Side-chain replacements in a minibinder against a DUF305 protein

The target is a DUF305 domain-containing protein from Azospirillaceae, possibly one domain of a longer chain. The site is a mostly helical surface, rich in methionine and glutamine and bordered by loops.

Target sequence: MVTAVHQGTQAHQGMMQRGLMSNSPGSQAMMGAMQKMQQSMIAQPMTGDIDHDFASMMRKHHRGAVDMARAELQNGRDPEFQKMARKIITDQEKEIRQLDRWLARHPGKPPQS

Starting binder, 73 residues: MKELLKKFRKAEEKVKSATTIEEFKAAAEEFLELAEEFLASGETESEEAKEIFFLQNRVFDLIMFKKFILYHS

This is the structural model for those sequences.
Amino acid sequence: MVTAVHQGTQAHQGMMQRGLMSNSPGSQAMMGAMQKMQQSMIAQPMTGDIDHDFASMMRKHHRGAVDMARAELQNGRDPEFQKMARKIITDQEKEIRQLDRWLARHPGKPPQS
Amino acid sequence: MKELLKKFRKAEEKVKSATTIEEFKAAAEEFLELAEEFLASGETESEEAKEIFFLQNRVFDLIMFKKFILYHS
Repeated sequence: MVTAVHQGTQAHQGMMQRGLMSNSPGSQAMMGAMQKMQQSMIAQPMTGDIDHDFASMMRKHHRGAVDMARAELQNGRDPEFQKMARKIITDQEKEIRQLDRWLARHPGKPPQS
Repeated sequence: MKELLKKFRKAEEKVKSATTIEEFKAAAEEFLELAEEFLASGETESEEAKEIFFLQNRVFDLIMFKKFILYHS
């Protein structure tokens, strides 16, 4: 099952931890979450309104930070970092709601090409 | 890893040198492809991988900075 999903990496388990996947599944999950956040922020269309663009981008940043904190909760083992991750989720989700409310009140102009 | 690191260094220079939105978008797309290649490698512990991780974050910051500059000038 798991190995089937990771088929191109079946050698994955037979690769002797050549570092590609033996570098901690938590590290890979964390890097994946970070890169997903980076991709979404780079792809975010810009309107030319700096306040609206800031709010939209910060919302995506906070979503990514929450995803990374969830990766820590799911894969990490350090109690202090897990406590920190739960606080990050709480605080950043609150800020996401604030940004969403601002964006709803300020729909902005169509994105620039 | 050494070749991927070289590609990341070149990507940084392309972002720095971009002066049009078209040039910037091309540089940012190239960066995203390299970031996917790095993630797919699964490498996190070699010295080159650590340097790529640092460089990836620096180029991302530069991309976001230039994105704001180019779209708000």

All structures and binding outcomes here are predictions, with no experimental measurements behind them. Each trial is made on the best design so far and compared with it. Replacements always refer to the binder.

Trial 1 combines F60I, M64W and F68V in helix 3. The variant is predicted to bind far less avidly than the starting design. The original residues cover a largely hydrophobic stretch of the target, including M41, I42, M46 and M57. The variant has no reliable pose. Shrinking the phenylalanines while enlarging the residue between them may spoil the fit, but no single replacement can be blamed.

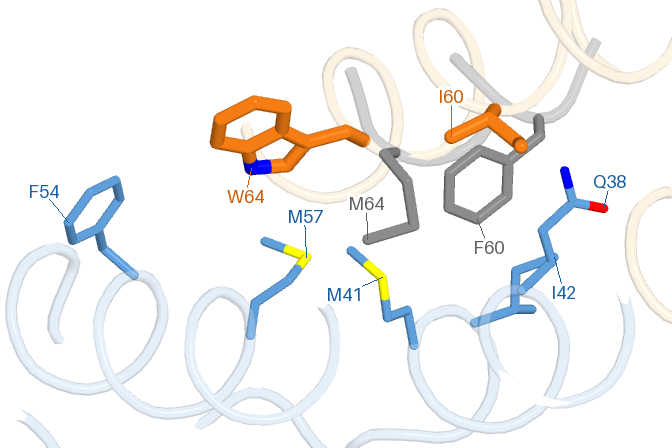
F60I and M64W overlaid on the earlier pose near target M41, I42 and M57, with old side chains gray, new ones orange and target residues blue. Throughout, dashed lines are the polar contacts of just the one model drawn; the discussion ignores those that don't recur across predictions.

Trial 2 makes F31M in helix 2. Predicted affinity is compromised. F31 rests against target I42, and with methionine the binder cannot be placed with confidence. A rigid ring may support this contact better than a flexible chain.

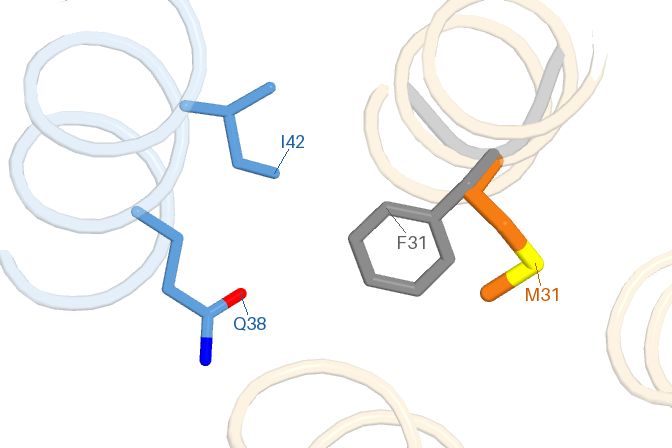
F31M overlaid on the earlier pose, with target Q38 and I42.

Trial 3 combines L39T, Q56H and K67N. The modelled grip loosens sharply, and no dependable pose emerges. In the starting design, L39 lies against target M31, G32 and Q35, Q56 hydrogen-bonds to target Q35 and Q38, and K67 bonds to the target backbone at M41, I42 and Q44. Lost hydrophobic surface or lost reach could be responsible.

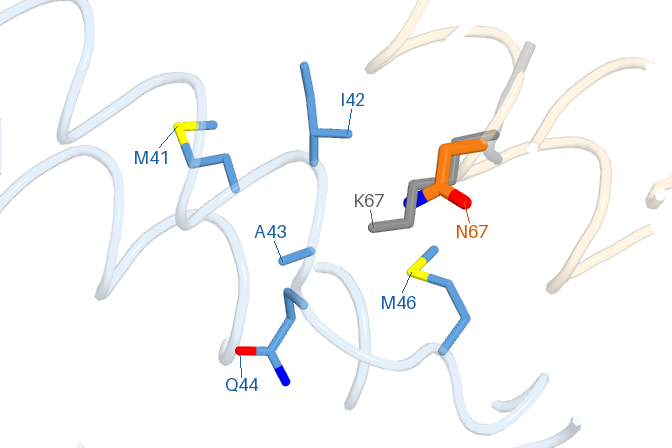
K67N overlaid on the earlier pose, with target M41, I42, Q44 and M46.

Trial 4 tests Q56H alone. It is expected to leave the binder about as sticky as before, and is not kept. Histidine retains the hydrogen bond to target Q38 and trades target Q35 for M34, while the binder's N57 loses its bond to Q38. This tolerance points to L39T, K67N or the combination as the trouble in trial 3.

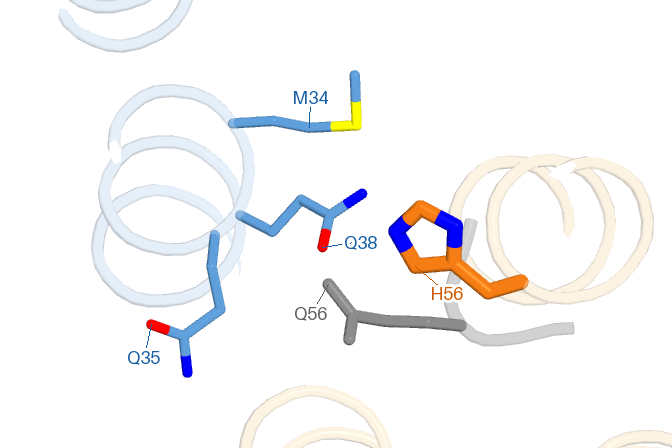
Q56H with target M34, Q35 and Q38.

Trial 5 makes E45Q in the loop between helices 2 and 3. The variant is predicted to bind about as well as the starting design, which stays. Glutamate leans on target N23, whereas glutamine only grazes target L20. Neither the charge nor that contact seems essential.

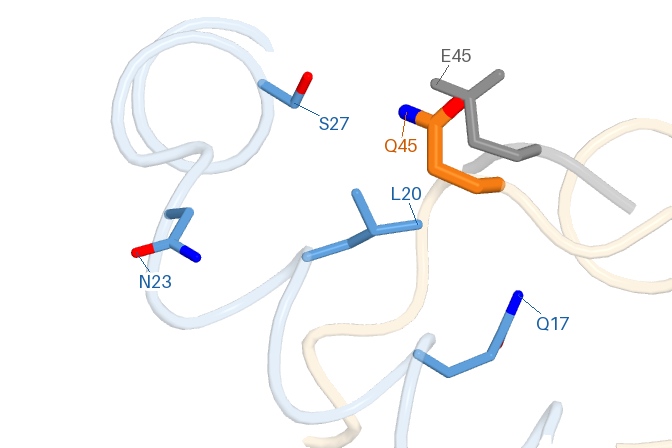
E45Q with target L20, N23 and S27.

Trial 6 combines R9K, I63V and M64I. Predicted affinity improves, and this becomes the best design so far. Position 9, in helix 1, makes no lasting target contact either way. V63 keeps target I42, and I64 keeps target M41 and I42 but releases M57. The binder's K67 picks up M57 and loses its bond to the M41 backbone. The shorter branched residues may fit more snugly, though credit cannot be divided among the replacements.

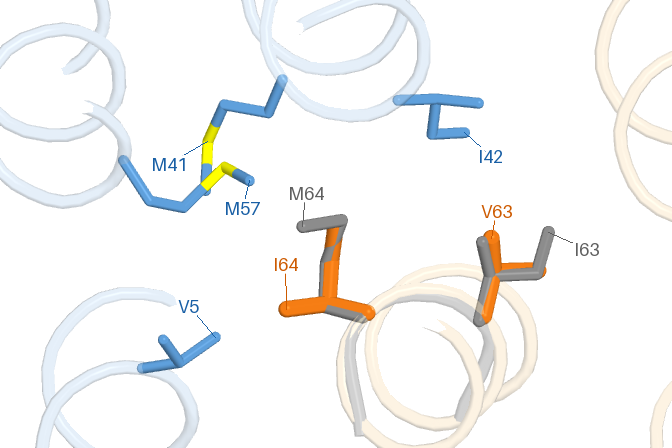
M64I and I63V with target M41, I42 and M57, the old binder overlaid on the new pose.

Trial 7 makes F60R. The computed grip loosens greatly. F60 sits against target Q38, M41 and I42, and the arginine variant finds no convincing pose. Burying a charge against these mostly nonpolar neighbours is probably costly.

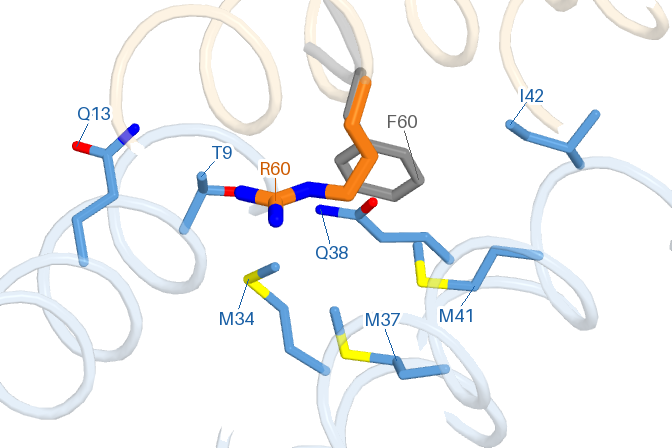
F60R overlaid on the earlier pose, with target Q38, M41 and I42.

Trial 8 makes K67I. The binder is predicted to become far less sticky, and its placement is uncertain. Lysine lays its carbon chain on target M46 and M57 and hydrogen-bonds to the backbone of target I42 and Q44. Isoleucine lacks both the reach and the amino group. Asparagine in trial 3 is also short, so a long hydrogen-bond donor appears to be needed.

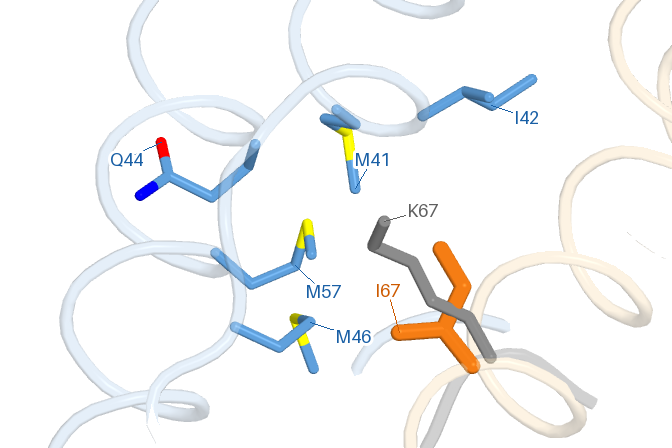
K67I overlaid on the earlier pose, with target I42, Q44, M46 and M57.

Trial 9 makes F65A in helix 3. The variant is predicted to bind more avidly than the best design so far, and is carried forward. Phenylalanine touches target V2, while alanine has no persistent partner, so the contacts do not explain the gain.

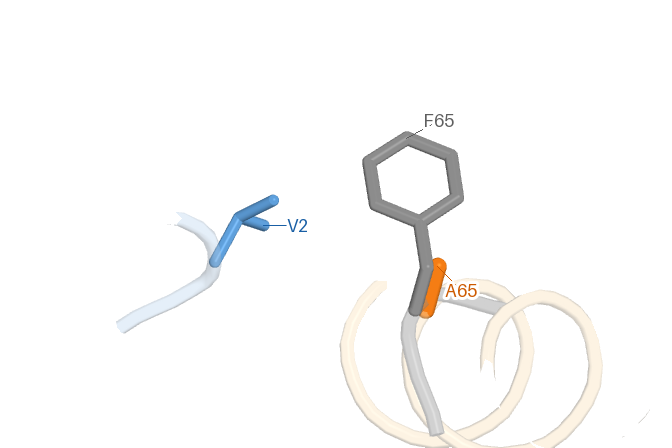
F65A with target V2.

Trial 10 makes F24W in helix 2. Predicted affinity improves, and the replacement is kept. Phenylalanine has no stable target contact, but the larger tryptophan reaches target I42, plausibly covering more of its hydrophobic surface. The binder's K67 also regains its bond to the backbone of target M41.

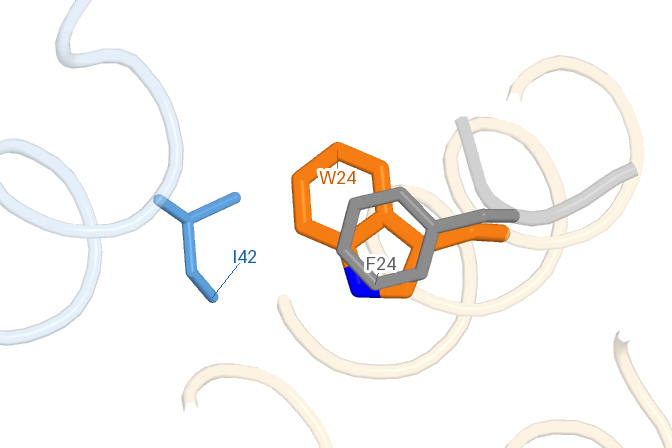
F24W with target I42.

Trial 11 combines E45K, F53L and F68W. The modelled grip neither tightens nor loosens appreciably, and none is kept. K45 still touches target N23 but lacks glutamate's bond to its backbone. In helix 3, L53 holds target Q17, L20 and M34 while giving up Q13 and M16, and W68 exchanges target M57 for M1 and V2. These positions seem adaptable, although opposing effects could cancel.

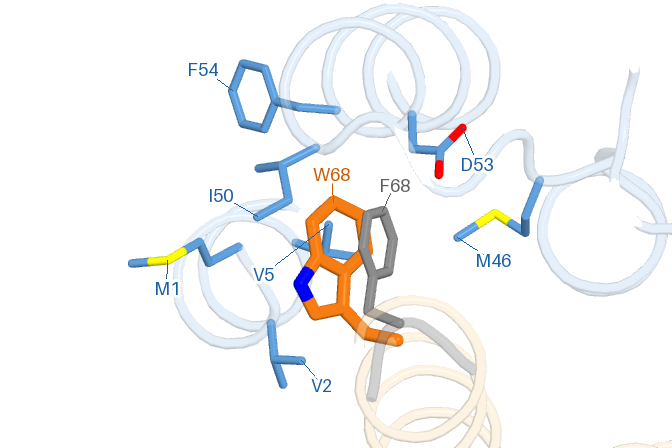
F68W with target M1, V2, M46, D53 and F54.

Trial 12 makes E43T in the binder's loop. Predicted stickiness is about the same, so E43 stays. Glutamate only brushes target N23, and threonine makes no regular contact. The binder's K50 gains target M21 and its T44 loses a bond to the target S22 backbone, with little apparent consequence.

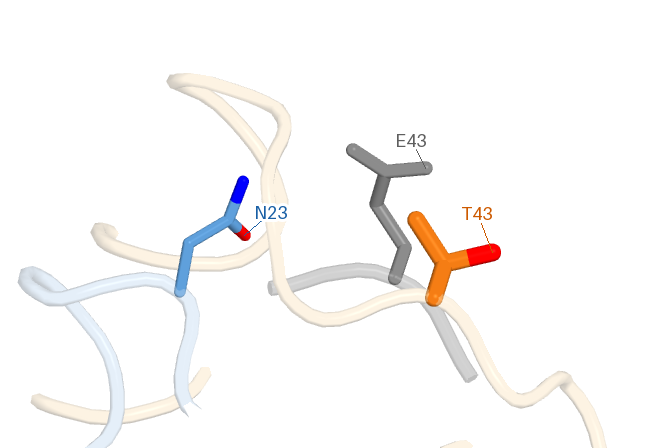
E43T with target N23.

Trial 13 makes F68M. The variant is expected to bind about as well as the best design so far, and is set aside. The ring lies on target M46, D53, F54 and M57, whereas methionine turns to target M1 and V2. The binder's T44 also loses its bonds to target S22 and N23. Extensive as they look, the ring's contacts appear replaceable.

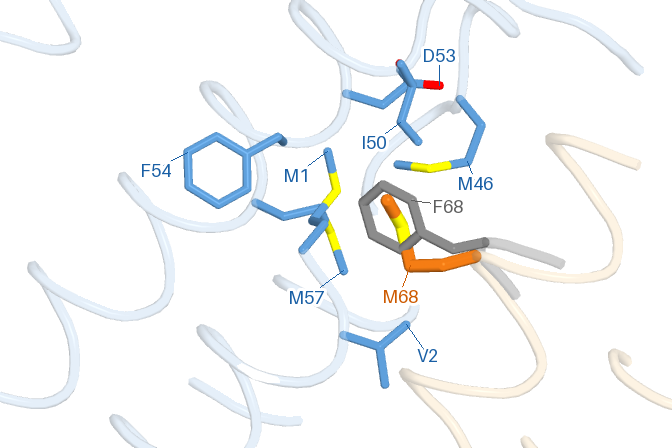
F68M with target M1, V2, M46, F54 and M57.

Trial 14 makes Y71L near the end of helix 3. Predicted affinity is severely compromised. Tyrosine touches target M46 and Q112 and hydrogen-bonds to the target S113 backbone, while leucine keeps only M46. The bonds from the binder's T44 go too, but trial 13 tolerates that, so tyrosine's long, polar-tipped ring is the likelier loss.

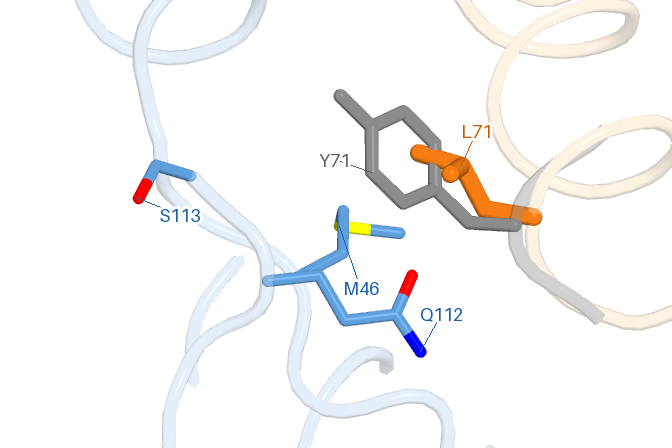
Y71L with target M46, Q112 and S113.

Trial 15 combines F31D, T44M and H72F. The computed grip loosens markedly. D31 abandons target I42, as does the binder's W24. M44 spreads over target M21, S22 and M31, bonding to N23 only through its own backbone. F72, at the tip of helix 3, stays near target I50 but cannot make histidine's hydrogen bond to target D53. Uncovering I42 is a plausible cause, consistent with trial 2, but it is not isolated here.

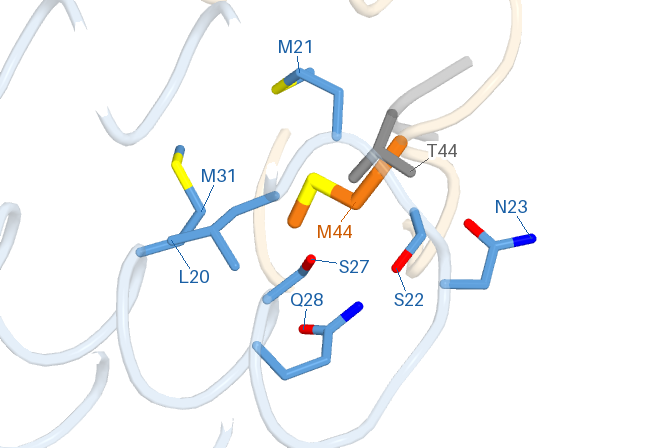
T44M with target M21, S22, N23 and M31.

Trial 16 makes E43I. The binder is expected to be no more or less sticky, and the replacement is dropped. Like threonine, isoleucine gives up the faint touch on target N23 and finds no other partner. The binder's Y71 slips off target Q112, suggesting that this contact alone does not explain trial 14.

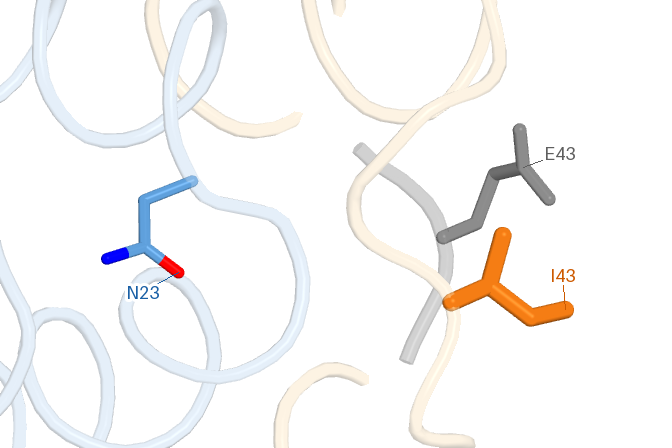
E43I with target N23.

Trial 17 makes F54A in the binder's helix 3. The variant is predicted to bind about as well as the best design so far, and is not adopted. Alanine loses the ring's contact with target Q17, and the binder's T44 again loses its hydrogen bonds. These interactions seem peripheral.

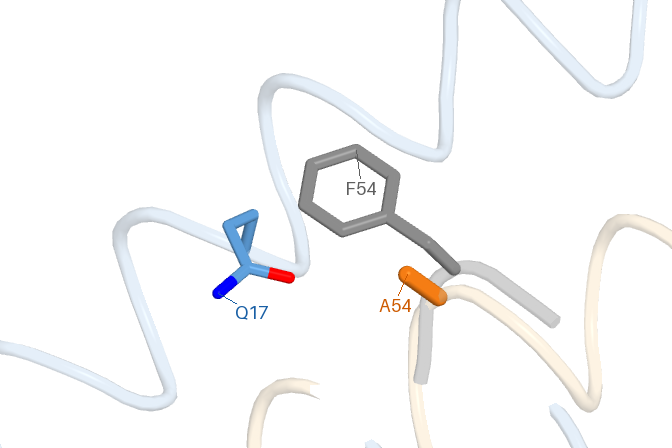
F54A with target Q17.

The best design overall comes from trial 10. It carries R9K, F24W, I63V, M64I and F65A, has a confidently modelled interface, and is predicted to bind far better than the start.

Final sequence: MKELLKKFKKAEEKVKSATTIEEWKAAAEEFLELAEEFLASGETESEEAKEIFFLQNRVFDLVIAKKFILYHS

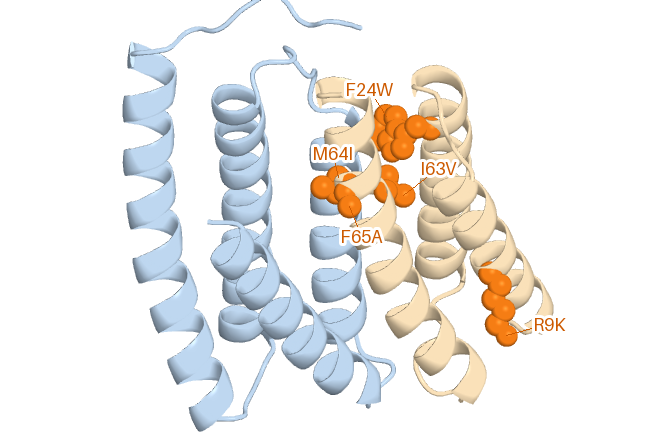
The final complex, with the target pale blue, the binder pale orange and side chains that differ from the start as orange spheres.

The predictions favor a hydrophobic cover over target M41 and I42, built from the binder's aromatic W24, F31 and F60 and its aliphatic L32, V63 and I64. Beside it, they favor a long donor at binder position 67 to reach the target backbone, and tyrosine at 71 to span target M46 and S113. Target Q38 keeps a polar partner whether binder position 56 is glutamine or histidine. Alanine is preferred to phenylalanine at binder position 65, while 43, 45, 53, 54 and 68 accept some variation. The predictions argue against charge beside target I42, against exchanging the ring of binder F31 for a flexible chain, and against short, purely hydrophobic replacements for binder K67 or Y71.